Ranking minibinder variants against adenosylmethionine decarboxylase

The target is adenosylmethionine decarboxylase: MNTSGIQSIAVKVSGSNSALLDDADGLQKLMRDIAEAAGLHHLESVTHQFSPQGISAALLLSESHIAIHTWPESGVAYIAMTTCKMLDDDKLQQIKELAAQLLGAKNIIMKEMTL

The starting design is a 68-residue minibinder: NREARLLISIIFHDAYILIQQLYGDNDDDKEKYEKYISQYESIKKEIETSDDDEYLFRLLLDFFLEIL

Here is the predicted structure of the unmutated complex.
Amino acid sequence: MNTSGIQSIAVKVSGSNSALLDDADGLQKLMRDIAEAAGLHHLESVTHQFSPQGISAALLLSESHIAIHTWPESGVAYIAMTTCKMLDDDKLQQIKELAAQLLGAKNIIMKEMTL
Amino acid sequence: NREARLLISIIFHDAYILIQQLYGDNDDDKEKYEKYISQYESIKKEIETSDDDEYLFRLLLDFFLEIL
């Protein structure tokens, strides 16, 4: 059945500290930590800071990407990862825990879709 | 700006995936699915015709928050 090797991962965090969600360097570190946990090599990164607050950032990987979008005013962040390298449940749990810890999230939801 | 357009493209594709994950497998969500796909296609035209990157970012993030 392994005719599709595409996995999409979505992580929504809420109840996060607004300062952490507006910290561009911290968000880039989170994405690098996620890539390292997934065993993926990053190639480049981009960040956009919104006025008055909020960040969209992405880490480009050789066969995938990680992106994060934040709404500090609401304490909400969204993390997306679409990859051709299938991650097992242990890796997915590690990623979930990394996001919760680094963002100080009170609630975190992860959804995964495999094609 | 090249970096901005790259990020806009990434956000735009991530929005499509999110719509599929949240609404793509549920017949009860058919109206929301069709609504958000229609909005997605409208935003696609905005991306193709606008050179105002800040406007596009705000459009995309507002859309993202709505579908979350």

The site lies mostly on the target's beta strands, which present aromatic side chains and histidines. The binder's first helix runs past target Val46, His65, His69, Tyr78 and Met113, while its third helix meets target His48, Phe50, Trp71 and Tyr78. All structures and binding changes here are computed, and none is confirmed by measurement.

Each variant is made from the working design, the best so far, and compared with it. Replacements always refer to the binder.

Q: Is it true that L61V+L68R binds more poorly than the starting design?

A: Yes, predicted binding is weaker. Binder Leu61 touches target Phe50, His69 and Trp71, but the shorter valine reaches only Trp71. Binder Arg68 leaves target Trp71 and Tyr78 for Lys12. Either loss of aromatic contact could be responsible, and the start remains the working design.

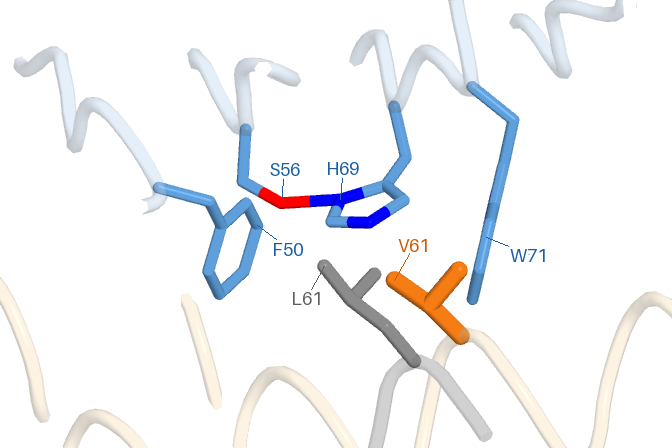
L61V beside target Phe50, His69 and Trp71, with the old side chain gray, the new one orange and target residues blue. Throughout, dashed lines are the polar contacts of just the one model drawn; a bond that most other predictions lack is treated as absent in the text.

Q: Would F64T tighten or loosen the grip on the target?

A: Tighten it greatly, by prediction. In the third helix, binder Phe64 lies against target Trp71 and Tyr78, while threonine touches only Tyr78. Lost contact does not explain a gain, though the large ring may be crowding this spot. F64T enters the working design.

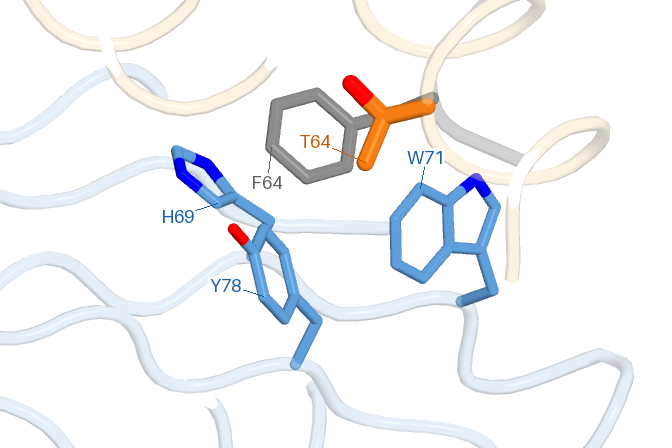
F64T with target His69, Trp71 and Tyr78.

Q: Does D14F+E54I cost us anything in binding?

A: Yes, a great deal of predicted binding is lost. Binder Asp14 and Glu54 hydrogen-bond to target His65 and His48, respectively, which neither hydrophobic replacement can do. That may explain the loss, but the variant cannot be placed reliably on the target, so its contacts are unknown. Both acids stay.

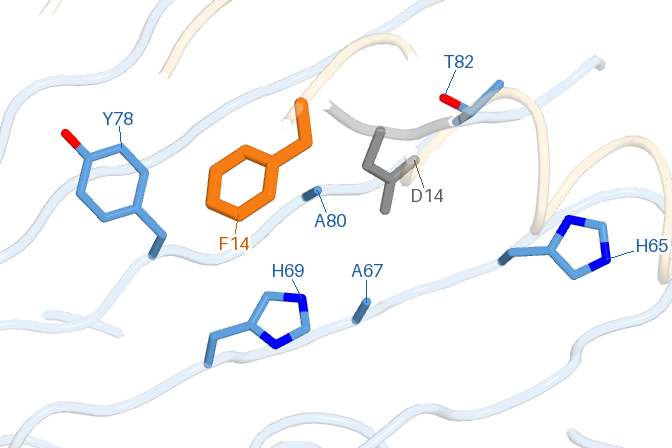
D14F near target His65, His69 and Ala80.

Q: Does I11T+D14T enhance binding?

A: No, it sharply reduces modelled binding and is set aside. In the working design, binder Ile11 rests on target His69 and binder Asp14 bonds to target His65. Again the variant has no trustworthy bound structure. Suspicion falls on Asp14, replaced in both this variant and the previous one, although neither isolates it.

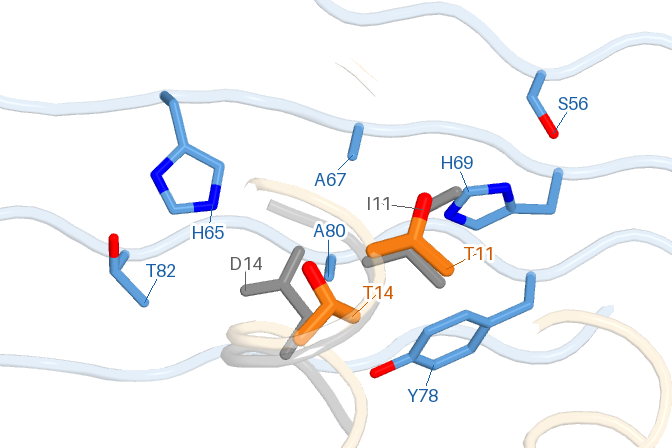
I11T+D14T with target His65, His69 and Ala80.

Q: Is L18A+T64L a poorer binder than the working design?

A: Yes, it is predicted to be poorer. Shortening binder Leu18 to alanine nearly removes its contact with target Tyr78. Binder Leu64 spreads across target His69, Trp71 and Tyr78, where threonine meets only the last. A gap at 18 or renewed crowding at 64 could account for the result, and neither replacement is kept.

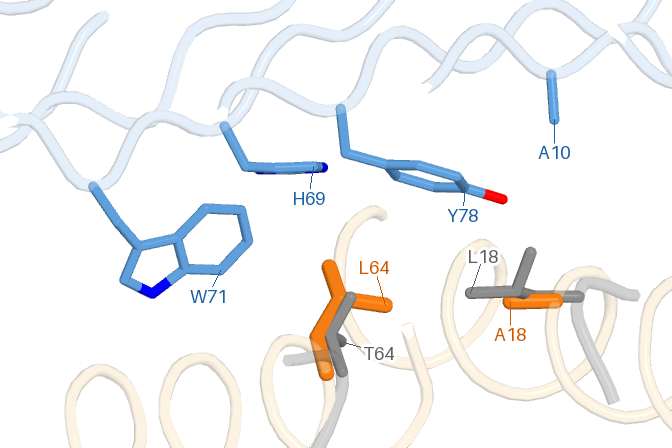
L18A+T64L around target His69, Trp71 and Tyr78.

Q: Would L18F+L65V tighten or loosen the grip?

A: Loosen it considerably, according to the prediction. Binder Phe18 meets target Ala10 and Ala80 instead of Tyr78, while binder Val65 keeps target Trp71 and adds Tyr78. Nearby, binder Thr64 loses target Tyr78 and binder Leu68 loses target Trp71. The pair may shift how the helices sit, and both leucines stay.

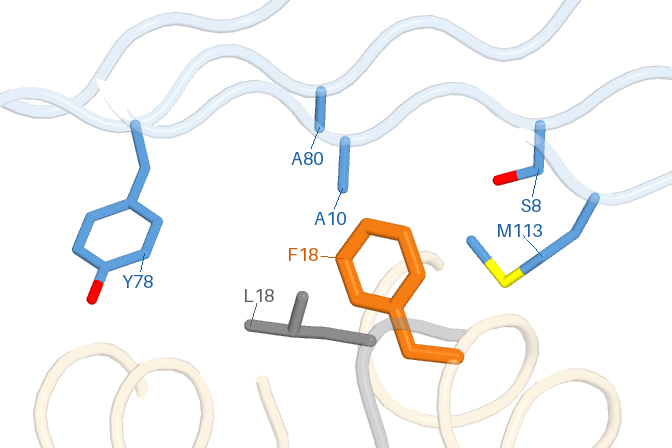
L18F among target Ala10, Tyr78 and Ala80.

Q: Does L61H+L65F cost any binding?

A: No, it gains predicted binding. Binder His61 keeps leucine's contacts with target Phe50 and Trp71, gives up His69, and hydrogen-bonds to target Ser56, Trp71 and the Thr70 backbone. Binder Phe65 extends beyond target Trp71 to Ser74 and Val76.

Histidine seems suited to a spot that mixes rings with polar groups, while phenylalanine covers more surface than leucine. Their contributions cannot be separated, and both join the working design.

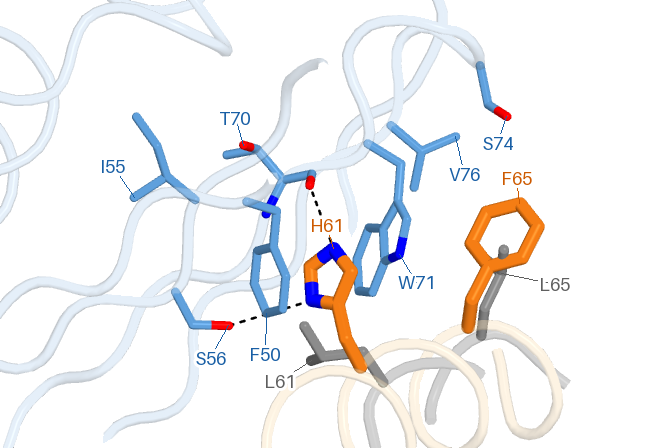
L61H+L65F with target Phe50, Ser56, Thr70, Trp71, Ser74 and Val76.

Q: Does F57T enhance binding?

A: No, computed binding is about the same. Threonine at binder position 57 touches target His48 and Phe50 just as phenylalanine does, suggesting that a ring is not essential here. With no clear gain, the working design keeps Phe57.

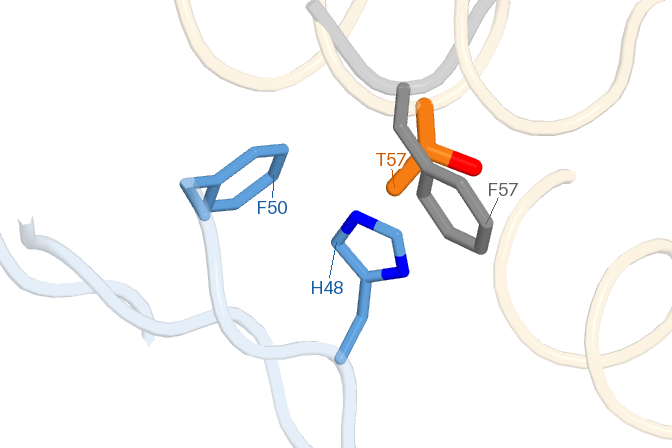
F57T beside target His48 and Phe50.

Q: Is it true that D14E+H61F binds more poorly than the working design?

A: Yes, weaker binding is expected. Binder Glu14 preserves the hydrogen bond to target His65 and adds one to His69. Binder Phe61 still lies against target Phe50 and Trp71 but cannot make histidine's hydrogen bonds. Their loss is a plausible cause, though the longer acid may also fit less well. The pair is dropped.

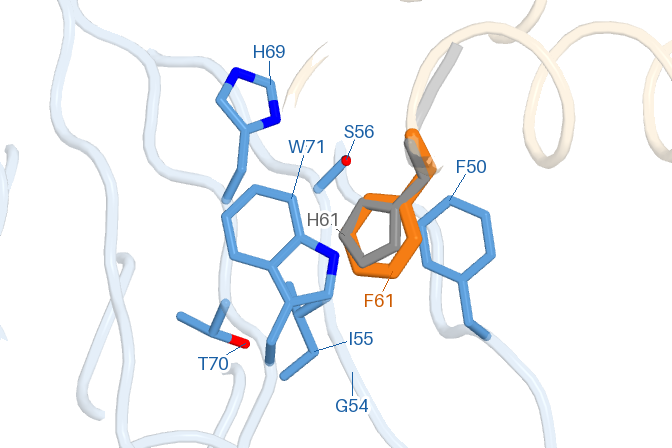
H61F with target Phe50, Ser56, Thr70 and Trp71.

Q: Would I11T+H13F tighten or loosen the grip?

A: Tighten it, the prediction says. Binder His13 only grazes target His65, whereas Phe13 settles against His65 and Thr82. Binder Thr11 retains isoleucine's contact with target His69. The added packing may help, but the gain belongs to the pair, and both are carried forward. Since Thr11 is acceptable here, D14T looks the likelier cause of the loss with I11T+D14T.

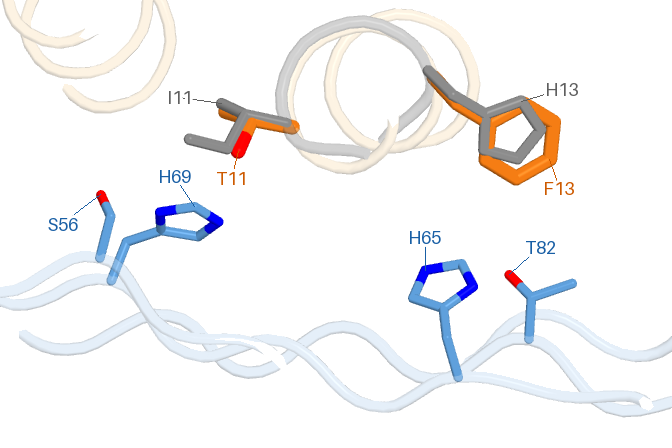
I11T+H13F near target His65, His69 and Thr82.

Q: Does D14Q+Q20D cost us anything?

A: Yes, modelled binding falls. Binder Gln14 still bonds to target His65 and adds a bond to the target's Ala80 backbone, but it lacks aspartate's charge. Binder Asp20, shorter than glutamine, scarcely reaches target Met113. Either change could matter, and neither is adopted.

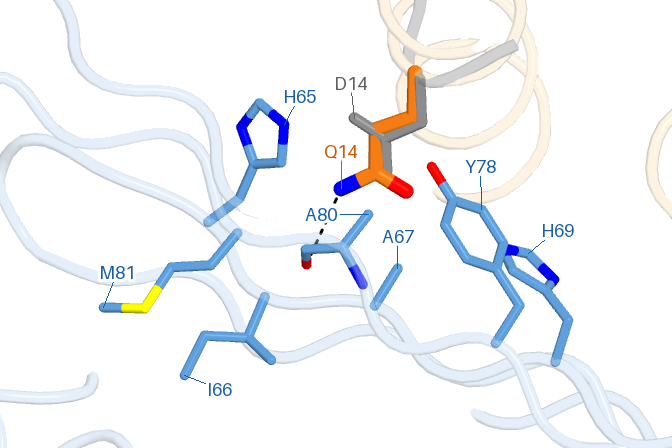
D14Q with target His65 and Ala80.

Q: Does T64F enhance binding?

A: No, it reduces predicted binding. Binder Thr64 now touches target Trp71 and Tyr78, and phenylalanine keeps both while adding His69. This exchange has been made alone in both directions, and threonine is favored each time. The likely reading is that the space suits a small side chain, even though a large one touches more. Thr64 stays.

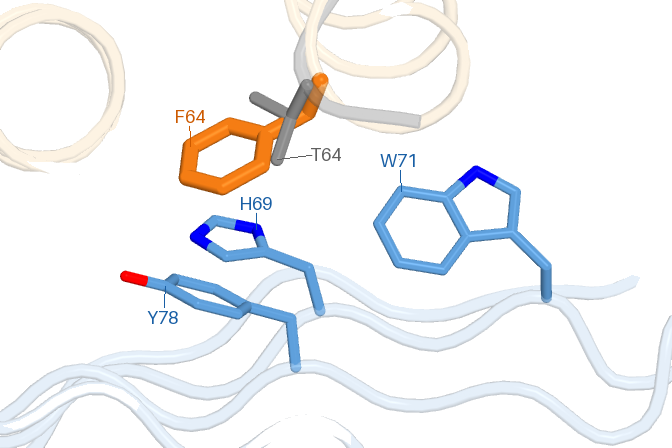
T64F against target His69, Trp71 and Tyr78.

Q: Is L6K+F65V a weaker binder than the working design?

A: No, predicted binding is comparable. Binder Lys6 trades leucine's contact with target Leu60 for a salt bridge to target Glu44. Binder Val65 holds target Trp71 but loses Ser74 and Val76. The effects may cancel or may both be small, and the working design is unchanged.

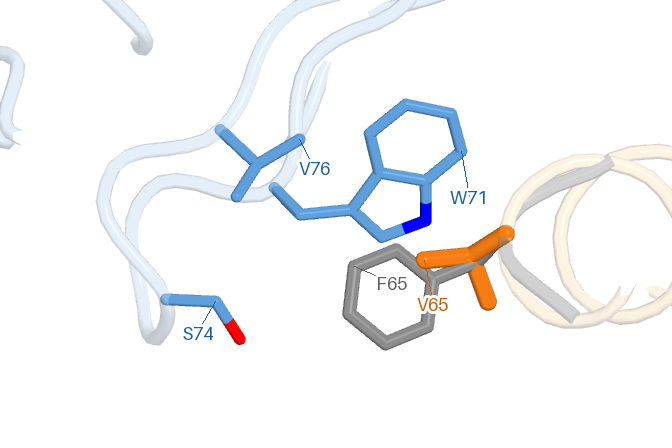
F65V with target Trp71, Ser74 and Val76.

Q: Would I17W tighten or loosen the grip?

A: Likely neither, as computed binding hardly moves. Like isoleucine, binder Trp17 rests on target Met113 and Leu115. The much larger side chain finds no new partner, which may be why it brings no benefit. Ile17 is retained.

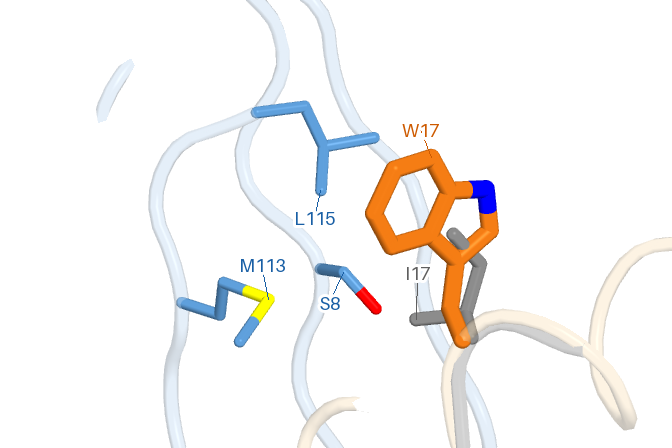
I17W beside target Met113 and Leu115.

Q: Does F12Y+F57Q cost any binding?

A: No, binding is predicted to hold. Neither ring at binder position 12 makes lasting contact with the target. Binder Gln57 stays against target His48 and Phe50 and gains a hydrogen bond to His48, while binder Glu54 loses its own. This looks like an even trade, and the pair is not carried forward.

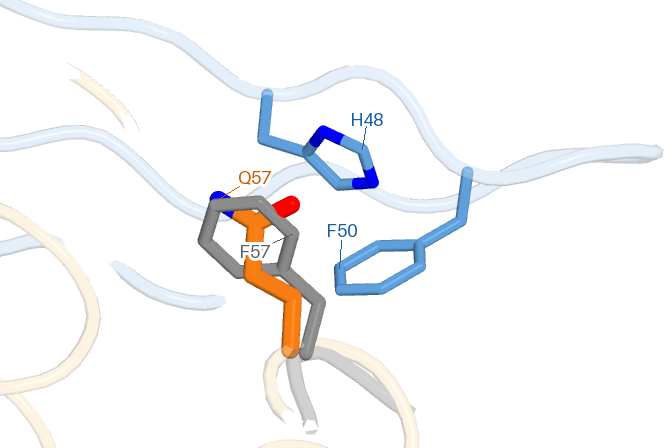
F57Q with target His48 and Phe50.

Q: Does Q21I+F57L enhance binding?

A: No, expected binding is essentially unaltered. Binder Ile21 gives up glutamine's hydrogen bond to the target's Ser8 backbone, keeps target Met113 and adds Lys111. Binder Leu57 maintains contact with target His48 and Phe50, though binder Glu54 again loses its hydrogen bond. New packing may offset the lost bonds, and the working design stands.

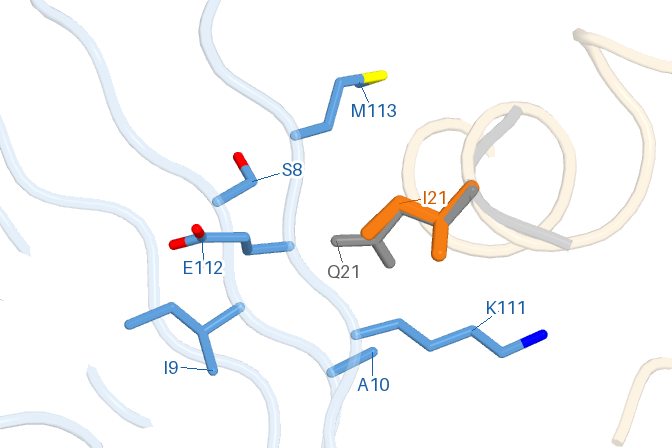
Q21I near target Ser8, Lys111 and Met113.

The best design overall carries I11T+H13F+L61H+F64T+L65F and is predicted to bind far better than the start, with a confidently modelled interface.

Its sequence is: NREARLLISITFFDAYILIQQLYGDNDDDKEKYEKYISQYESIKKEIETSDDDEYLFRLLHDFTFEIL

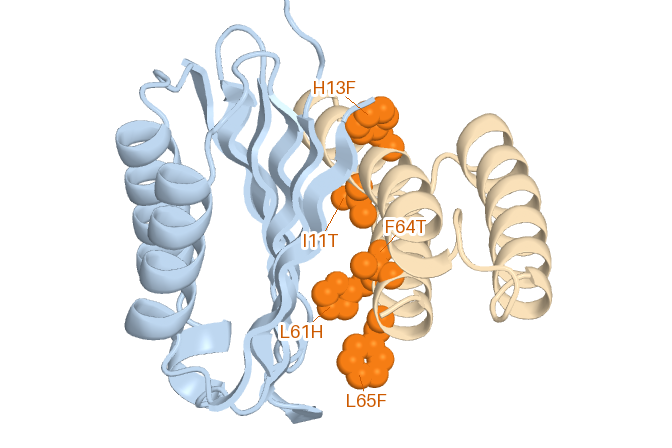
The whole final complex, with the target pale blue, the binder pale orange and side chains that differ from the start as orange spheres.

The predictions favor a third helix that fits closely around target Trp71 and Tyr78 without crowding them. The clearest preference is for small threonine over phenylalanine at binder position 64. A hydrogen-bonding histidine at 61 and a phenylalanine at 65 are favored together, with binder Leu68 covering the same target rings. Binder position 57 is permissive, as threonine, glutamine and leucine all maintain its contacts.

On the first helix, they favor binder Thr11 paired with Phe13, the short acid Asp14 facing target His65, and binder Leu18 against target Tyr78. Every variant replacing Asp14 or Leu18 ranks lower, although each also carries another replacement.

The changes to avoid, by these predictions, are bulk at binder position 64 and, less certainly, a nonpolar residue at 61, loss of aspartate at 14, or a much smaller or larger side chain at 18. Extra contact alone is a poor guide to predicted binding on this target, where the size and polarity of each side chain appear to matter more.